Client: My target is an actin-like protein from Peronospora destructor, possibly just one domain of it. What chemical problem does the site pose?

Consultant: It combines a strand, whose backbone offers hydrogen bonds, with helices and loops bearing aromatic and aliphatic side chains. A binder has to cover the greasy surface without burying polar groups unpartnered.

Client: Here is the target: MKVVALDAGGATLKASVVASGVSPTVSILANHVASLSAHPSVMYMGRKLQELERQRAKLRYLRPVQRGYCVNWNVESELWTYVMSDELLKVKDPTEYSLVVTAPLLAPDSRE

And the starting 93-residue minibinder: GREREVTKLNIELVVPDEERGRDAVLRVPVEVEQEGPLTIEQFIRSGQIAHEILLDYREAMRNRRPGVSAEELQRRMVARARREVQAYLARSQ

Predicted structure:
Amino acid sequence: MKVVALDAGGATLKASVVASGVSPTVSILANHVASLSAHPSVMYMGRKLQELERQRAKLRYLRPVQRGYCVNWNVESELWTYVMSDELLKVKDPTEYSLVVTAPLLAPDSRE
Amino acid sequence: GREREVTKLNIELVVPDEERGRDAVLRVPVEVEQEGPLTIEQFIRSGQIAHEILLDYREAMRNRRPGVSAEELQRRMVARARREVQAYLARSQ
């Protein structure tokens, strides 16, 4: 049985696939998207956003989870989709997985 | 569409169990009858609904009154998660 585990924090989205006999795949992604100030309709995340940041592009950031709650469902859905994509977890058939949802539980954290 | 089938989605909610000093895993099995298999969009949206309910539970635990047990709040959370995810899946067809 395979498991997708997700911890959607205000600063980071942590995700993994756990399967018996397989080393876990773990991804940590900044839980935000950004657009170029000149073209606000196109949103970047993950690797492409990191490339734009290295180029010092003028960016406007949007964080979908604030103070522990999701304030923008559409953006958070895009981030979860990216995490499950071939870029990261490679989740193609959801019927093969159980879904585990968690938040940081045992240590103090700065989740917003 | 052709054939409607019952598809299962197993959701697990991980919560702190302060009495035992460890996490508890609460299972939320959900079923949907639909044409075709569960989609990735349904999987993601179901998880997001469950996550928001988990966050509401954390707040309820933080504000818990002396007469309300953690187990009761957990039962309410699981029941709500099953109900809301099932309602979402039914209308997402």

How does it sit?

Consultant: All structures and binding changes here come from computation, not measurement. The binder's first strand pairs with target L99 and V101, while its first helix lies across target W73, W80 and M84. Each variant edits the binder and is compared with the parent, the best design so far.

Client: What about V to P at position 14, in the strand, with H to Q at position 51, in the first helix?

Consultant: The pair is predicted to be neutral, so the parent stays. Proline lacks an amide hydrogen, and valine's backbone bond to target V101 disappears. Binder Q51 keeps histidine's contact with V101 and adds a hydrogen bond to the target's T102 backbone, which may compensate.

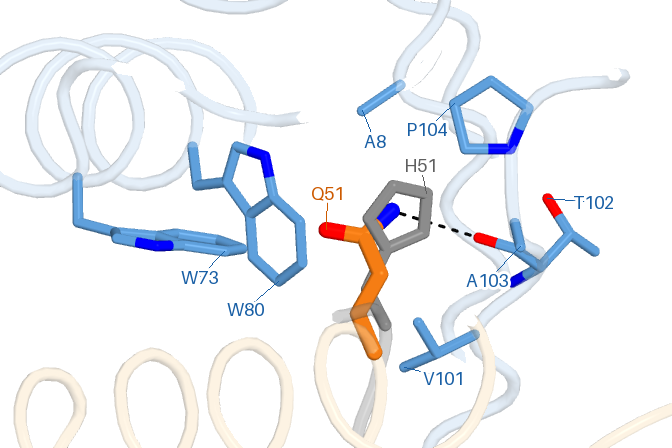
H to Q at position 51 near target V101 and T102, with the old side chain gray, the new one orange and target residues blue. Here and below, any dashes link polar atoms that lie close in one sampled model; the text counts only contacts that most of the models share.

Client: And L to R at position 38, in a loop, with M to A at position 77, in the second helix?

Consultant: The modelled interface improves, and this becomes the parent. Leucine only grazes target P94 and T95, whereas the longer, polar arginine hydrogen-bonds to the P94 backbone and rests on T95. The binder's strand also gains a backbone bond to target A103. Position 77 makes no lasting contact either way, but its contribution cannot be separated.

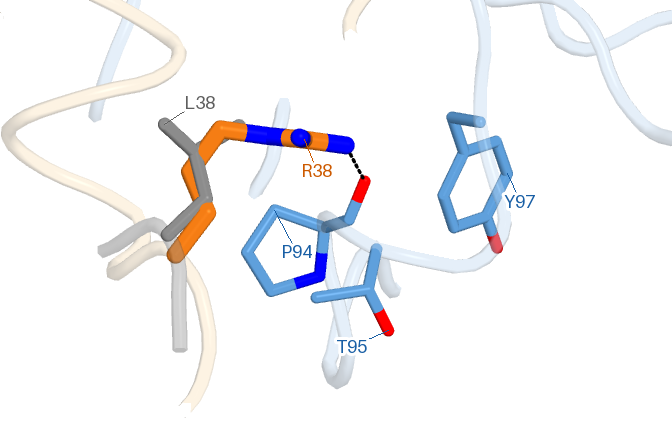
L to R at position 38, beside target P94, T95 and Y97.

Client: How about E to R at position 12, in the strand, with E to K at position 18, in the following loop?

Consultant: That is a large predicted loss. Binder R12 keeps the backbone bond to target V101 but drops the one to L99, and K18 gives up glutamate's contact with target L105. Both edits reverse a charge, and either could be responsible.

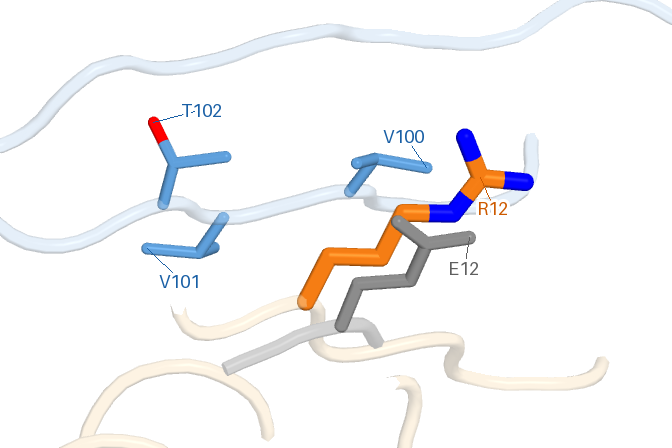
E to R at position 12 near target V100, V101 and T102, with the old binder laid onto the new pose.

Client: Suppose E to R at position 12 comes with R to L at position 58, in the first helix.

Consultant: The calculation strongly disfavors it. Here binder R12 retains both backbone bonds. Arginine 58 hydrogen-bonds to the backbone of target G68 and P104 and lies against L105 and L106; leucine just contacts A103. Losing that polar reach plausibly hurts, though the charge reversal may too.

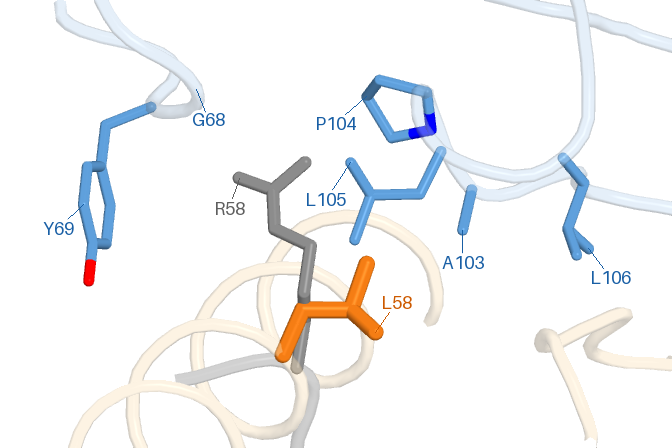
R to L at position 58, among target G68, A103, P104, L105 and L106.

Client: What of L to H at position 13, in the strand, with E to I at position 59, in the first helix?

Consultant: The modelled interface deteriorates sharply. Leucine's contact with target V101 gives way to a polar histidine brushing A103, and neighboring binder residues lose backbone bonds to target L99 and V101. Binder I59 leans on target Y69 where glutamate makes a hydrogen bond. The loosened strand pairing is a likely cause.

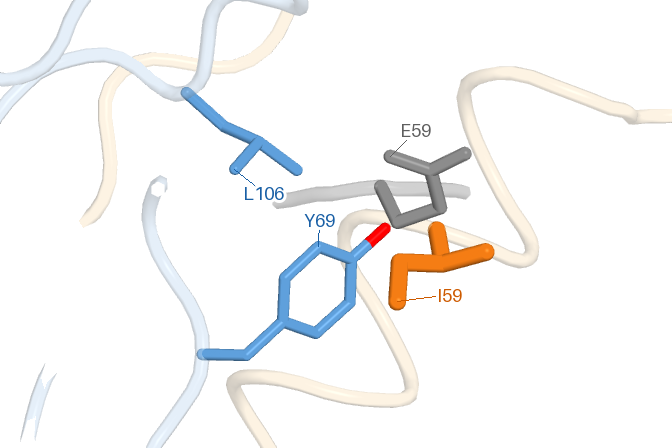
E to I at position 59, near target Y69 and L106.

Client: And R to Q at position 45, in the first helix?

Consultant: It is predicted to be beneficial and is carried forward. Arginine merely skims target W73, N74 and S77, while glutamine hydrogen-bonds to S77. The shorter, uncharged amide seems better placed to meet that hydroxyl.

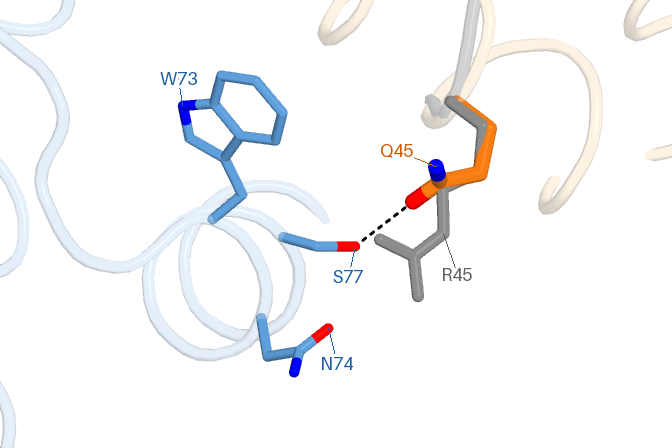
R to Q at position 45, facing target W73, N74 and S77.

Client: Take F to P at position 43 with E to L at position 52, both in that helix.

Consultant: The predicted effect is strongly negative, and no reliable binding arrangement emerges. In the parent, binder F43 nestles among target V4, M84, P94, Y97, S98 and L99, and binder E52 lies on target W73. Proline removes the aromatic ring and may distort the helix, but the new contacts cannot be judged.

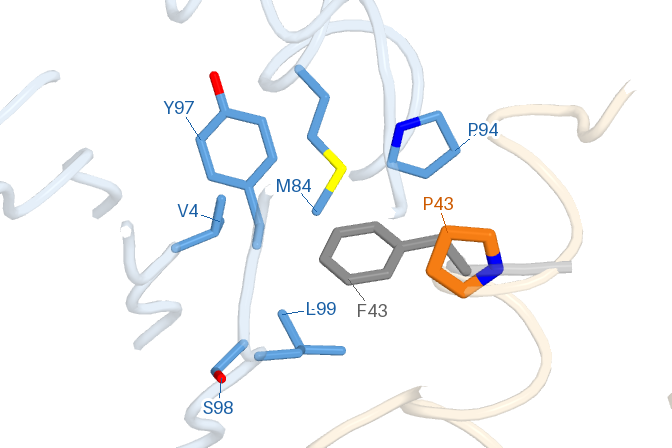
F to P at position 43, with target V4, M84, P94, Y97 and L99.

Client: What does E to N at position 59 do alone?

Consultant: The calculation shows essentially no change, and the parent stands. Glutamate's hydrogen bond to target Y69 goes, and the shorter asparagine hardly reaches target L106 and R111. That bond appears dispensable.

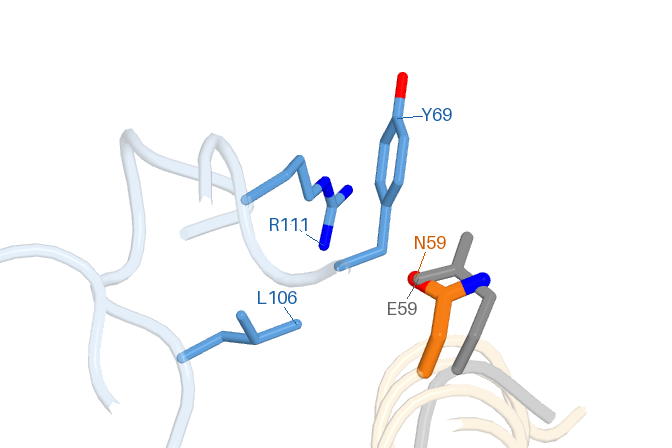
E to N at position 59, near target Y69, L106 and R111.

Client: And E to P at position 12 with E to K at position 59?

Consultant: This is heavily disfavored by the calculation. The binder shifts, and its P12 touches target V100 and V101 without glutamate's backbone bonds to L99 and V101. Binder V14 loses its V101 bond too, while K59 rests on target Y69 instead of hydrogen-bonding. Proline interrupting the strand pairing is the likelier explanation.

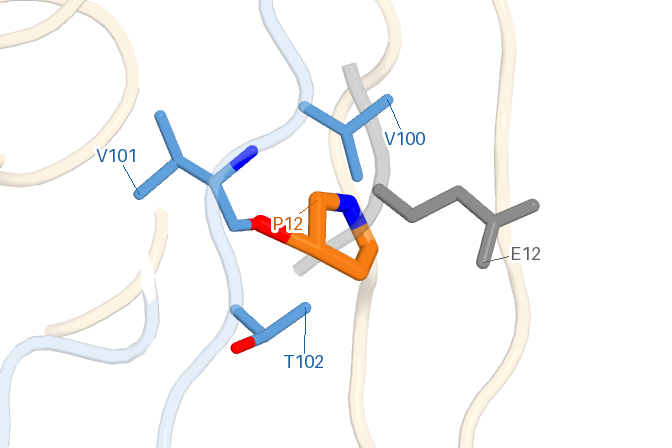
E to P at position 12 beside target V100, V101 and T102, with the old binder laid onto the new pose.

Client: How do P to A at position 37, in a loop, and R to V at position 58 fare?

Consultant: They give a large predicted loss. Position 37 stays at the fringe, near target T95. Valine keeps arginine's contact with target L106 but cannot replace its hydrogen bonds to the G68 and P104 backbone. As with leucine, a hydrophobic side chain seems a poor substitute, though neither edit appears alone.

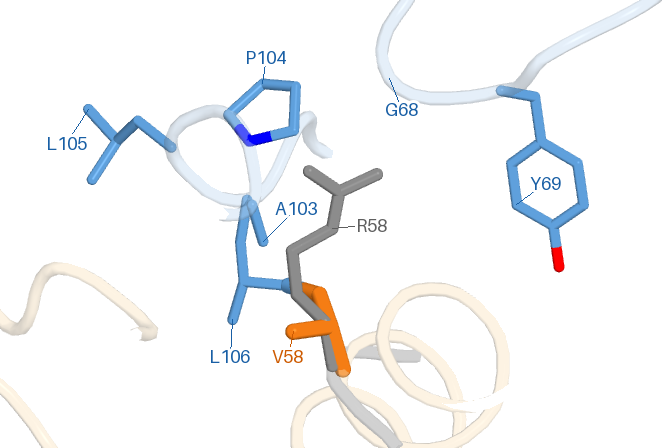
R to V at position 58, near target G68, P104, L105 and L106.

Client: Consider Q to H at position 45 with L to Y at position 54, both in the first helix.

Consultant: The modelled interface deteriorates greatly. Histidine trades the hydrogen bond to target S77 for contact with W73. Leucine fits against target V101, T102 and A103, but tyrosine only grazes A103, and binder V14 loses both backbone bonds. The larger ring may pry the strands apart.

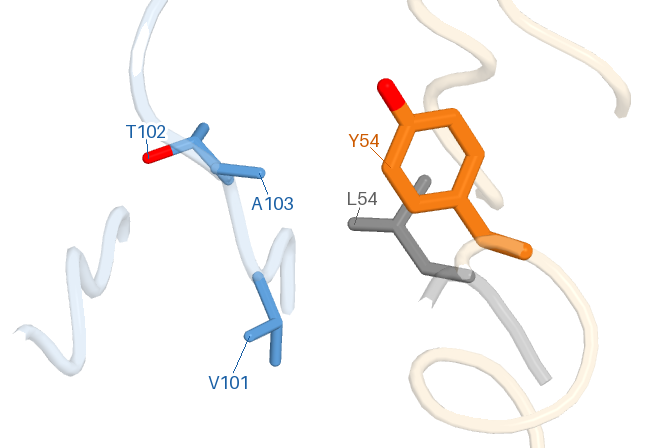
L to Y at position 54, against target V101, T102 and A103.

Client: What about E to F at position 59?

Consultant: It is predicted to be neutral and is not kept. Phenylalanine packs against target Y69 in place of glutamate's hydrogen bond. Together with asparagine, this suggests a tolerant position.

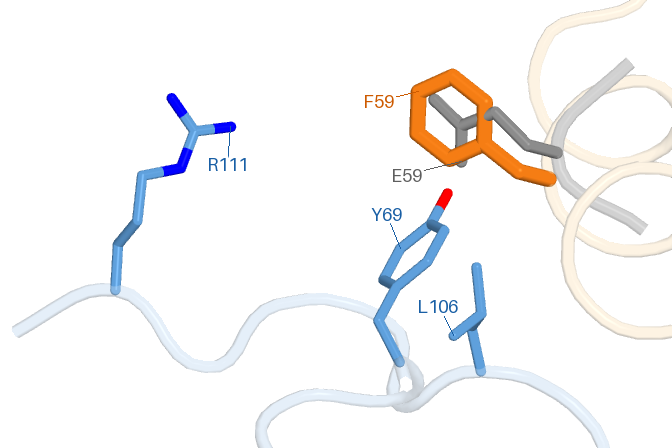
E to F at position 59, near target Y69, L106 and R111.

Client: And F to P at position 43 with L to S at position 55, in the same helix?

Consultant: The calculation strongly disfavors the pair. Binder S55 hydrogen-bonds to target G68 and Y69, which leucine scarcely touches. But of phenylalanine's broad hydrophobic seat, proline retains only target P94. Both variants with this proline fare badly, which points to a need for the ring, an intact helix, or both.

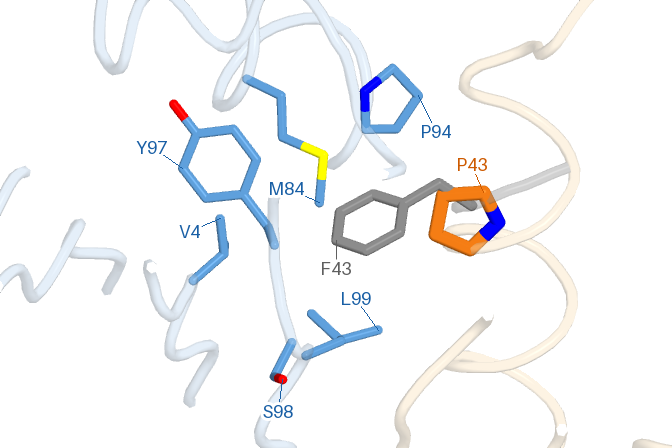
F to P at position 43, amid target V4, M84, P94, Y97 and L99.

Client: How about V to P at position 14 with T to S at position 39, in a loop?

Consultant: The predicted effect is strongly negative. Position 39 remains marginal, near target P94. Proline forfeits valine's backbone bonds to target V101 and A103, and binder P16 and E18 lose target P104 and L105. The earlier neutral variant with this proline has glutamine at 51 and a parent without the A103 bond, so the cost may depend on context.

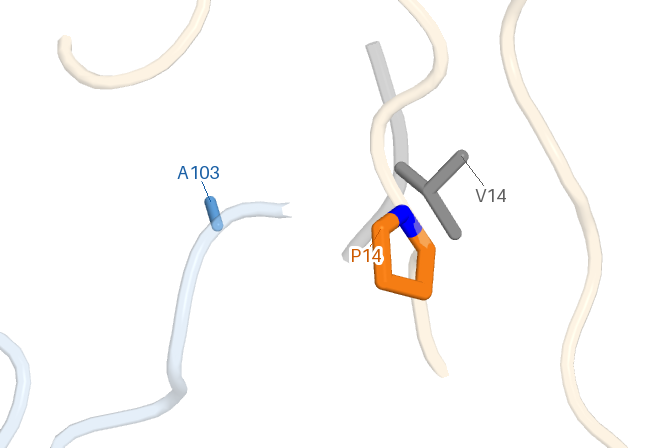
V to P at position 14 near target A103, with the old binder laid onto the new pose.

Client: And L to K at position 55?

Consultant: The modelled interface is about as good as before, so the parent remains. Lysine turns leucine's glancing contacts into packing on target G68 and Y69 and hydrogen bonds to the A8 and G68 backbone. However, binder R58 loses its bond to target G68, and binder E59 its bond to target Y69, so the changes may cancel.

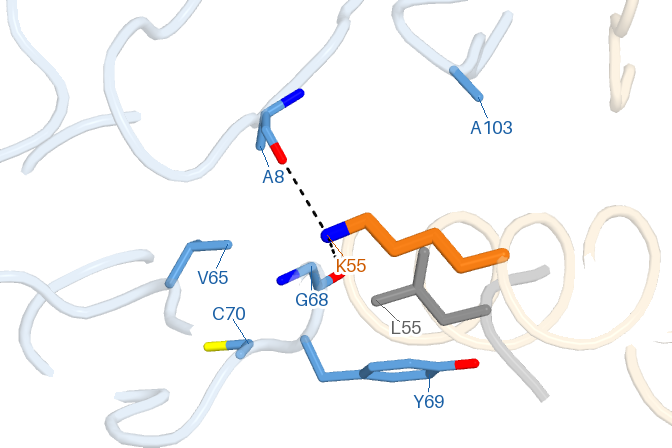
L to K at position 55, near target A8, G68, Y69 and A103.

Client: What of Q to L at position 48, in the first helix, with L to Q at position 55?

Consultant: That is a predicted gain, and it becomes the parent. Binder L48 keeps glutamine's contacts with target E76, S77 and W80 and adds W73. Binder Q55 settles onto target G68 and Y69, with a backbone hydrogen bond to Y69. Leucine plausibly suits the tryptophans and glutamine the loop, but neither can be credited alone.

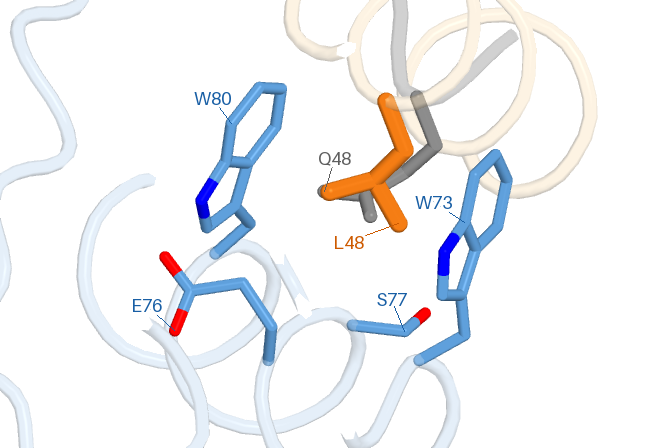
Q to L at position 48, facing target W73, E76, S77 and W80.

Client: And L to W at position 48 with D to F at position 56, in the same helix?

Consultant: The modelled interface deteriorates substantially. Tryptophan retains target W73 and W80 and reaches C70, but loses E76 and S77. Aspartate 56 hydrogen-bonds to and rests on target Y69, whereas phenylalanine finds no stable contact. Excess bulk, lost polar bonding or both could explain it.

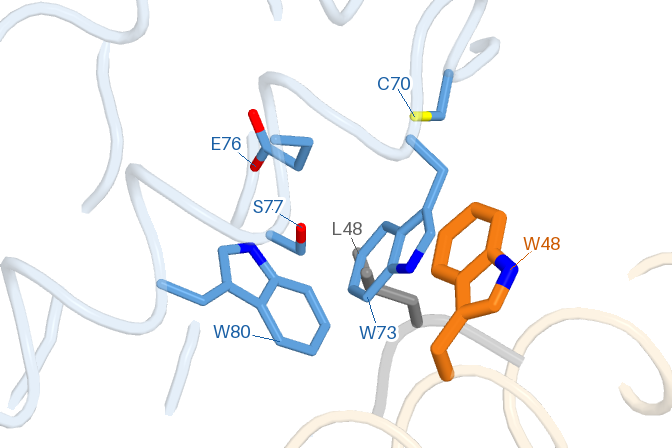
L to W at position 48, among target C70, W73, E76, S77 and W80.

Client: Which design comes out best?

Consultant: The one carrying L to R at position 38, R to Q at 45, Q to L at 48, L to Q at 55 and M to A at 77. It is predicted to be far better than the start, with a confidently modelled interface.

Its sequence is: GREREVTKLNIELVVPDEERGRDAVLRVPVEVEQEGPRTIEQFIQSGLIAHEILQDYREAMRNRRPGVSAEELQRRAVARARREVQAYLARSQ

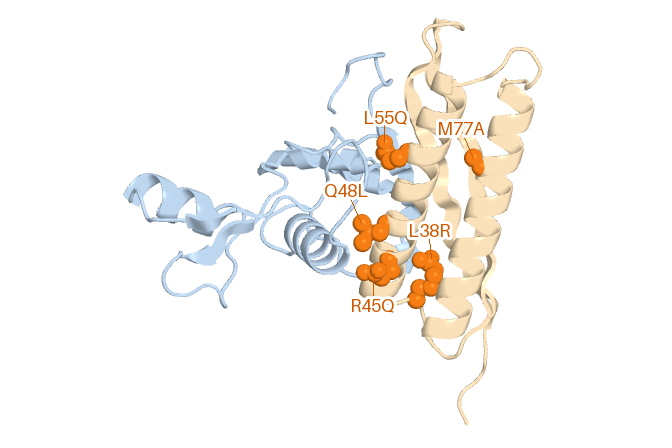
The final complex, with the target pale blue, the binder pale orange and side chains that differ from the start as orange spheres.

Client: So what does this target want from a binder?

Consultant: The predictions favor an unbroken strand, with binder positions 10, 12 and 14 pairing with the backbone of target L99, V101 and A103. Beside it, they favor a helix with a hydrophobic face: phenylalanine at 43 near target M84 and Y97, isoleucine at 44 and leucine at 48 on target W80, and leucine at 54 on target V101.

Around that face, they favor polar residues: glutamine at 45 for target S77, glutamine at 55 and aspartate at 56 for target Y69, and arginine at 58 for the target's P104 backbone. Position 59 appears forgiving.

They argue against proline at 12 or 43 and, depending on context, at 14. Arginine at 12, histidine at 13, aliphatic residues at 58 and large rings at 48, 54 or 56 are also disfavored. All these warnings come from paired edits, so the blame on any single one is uncertain.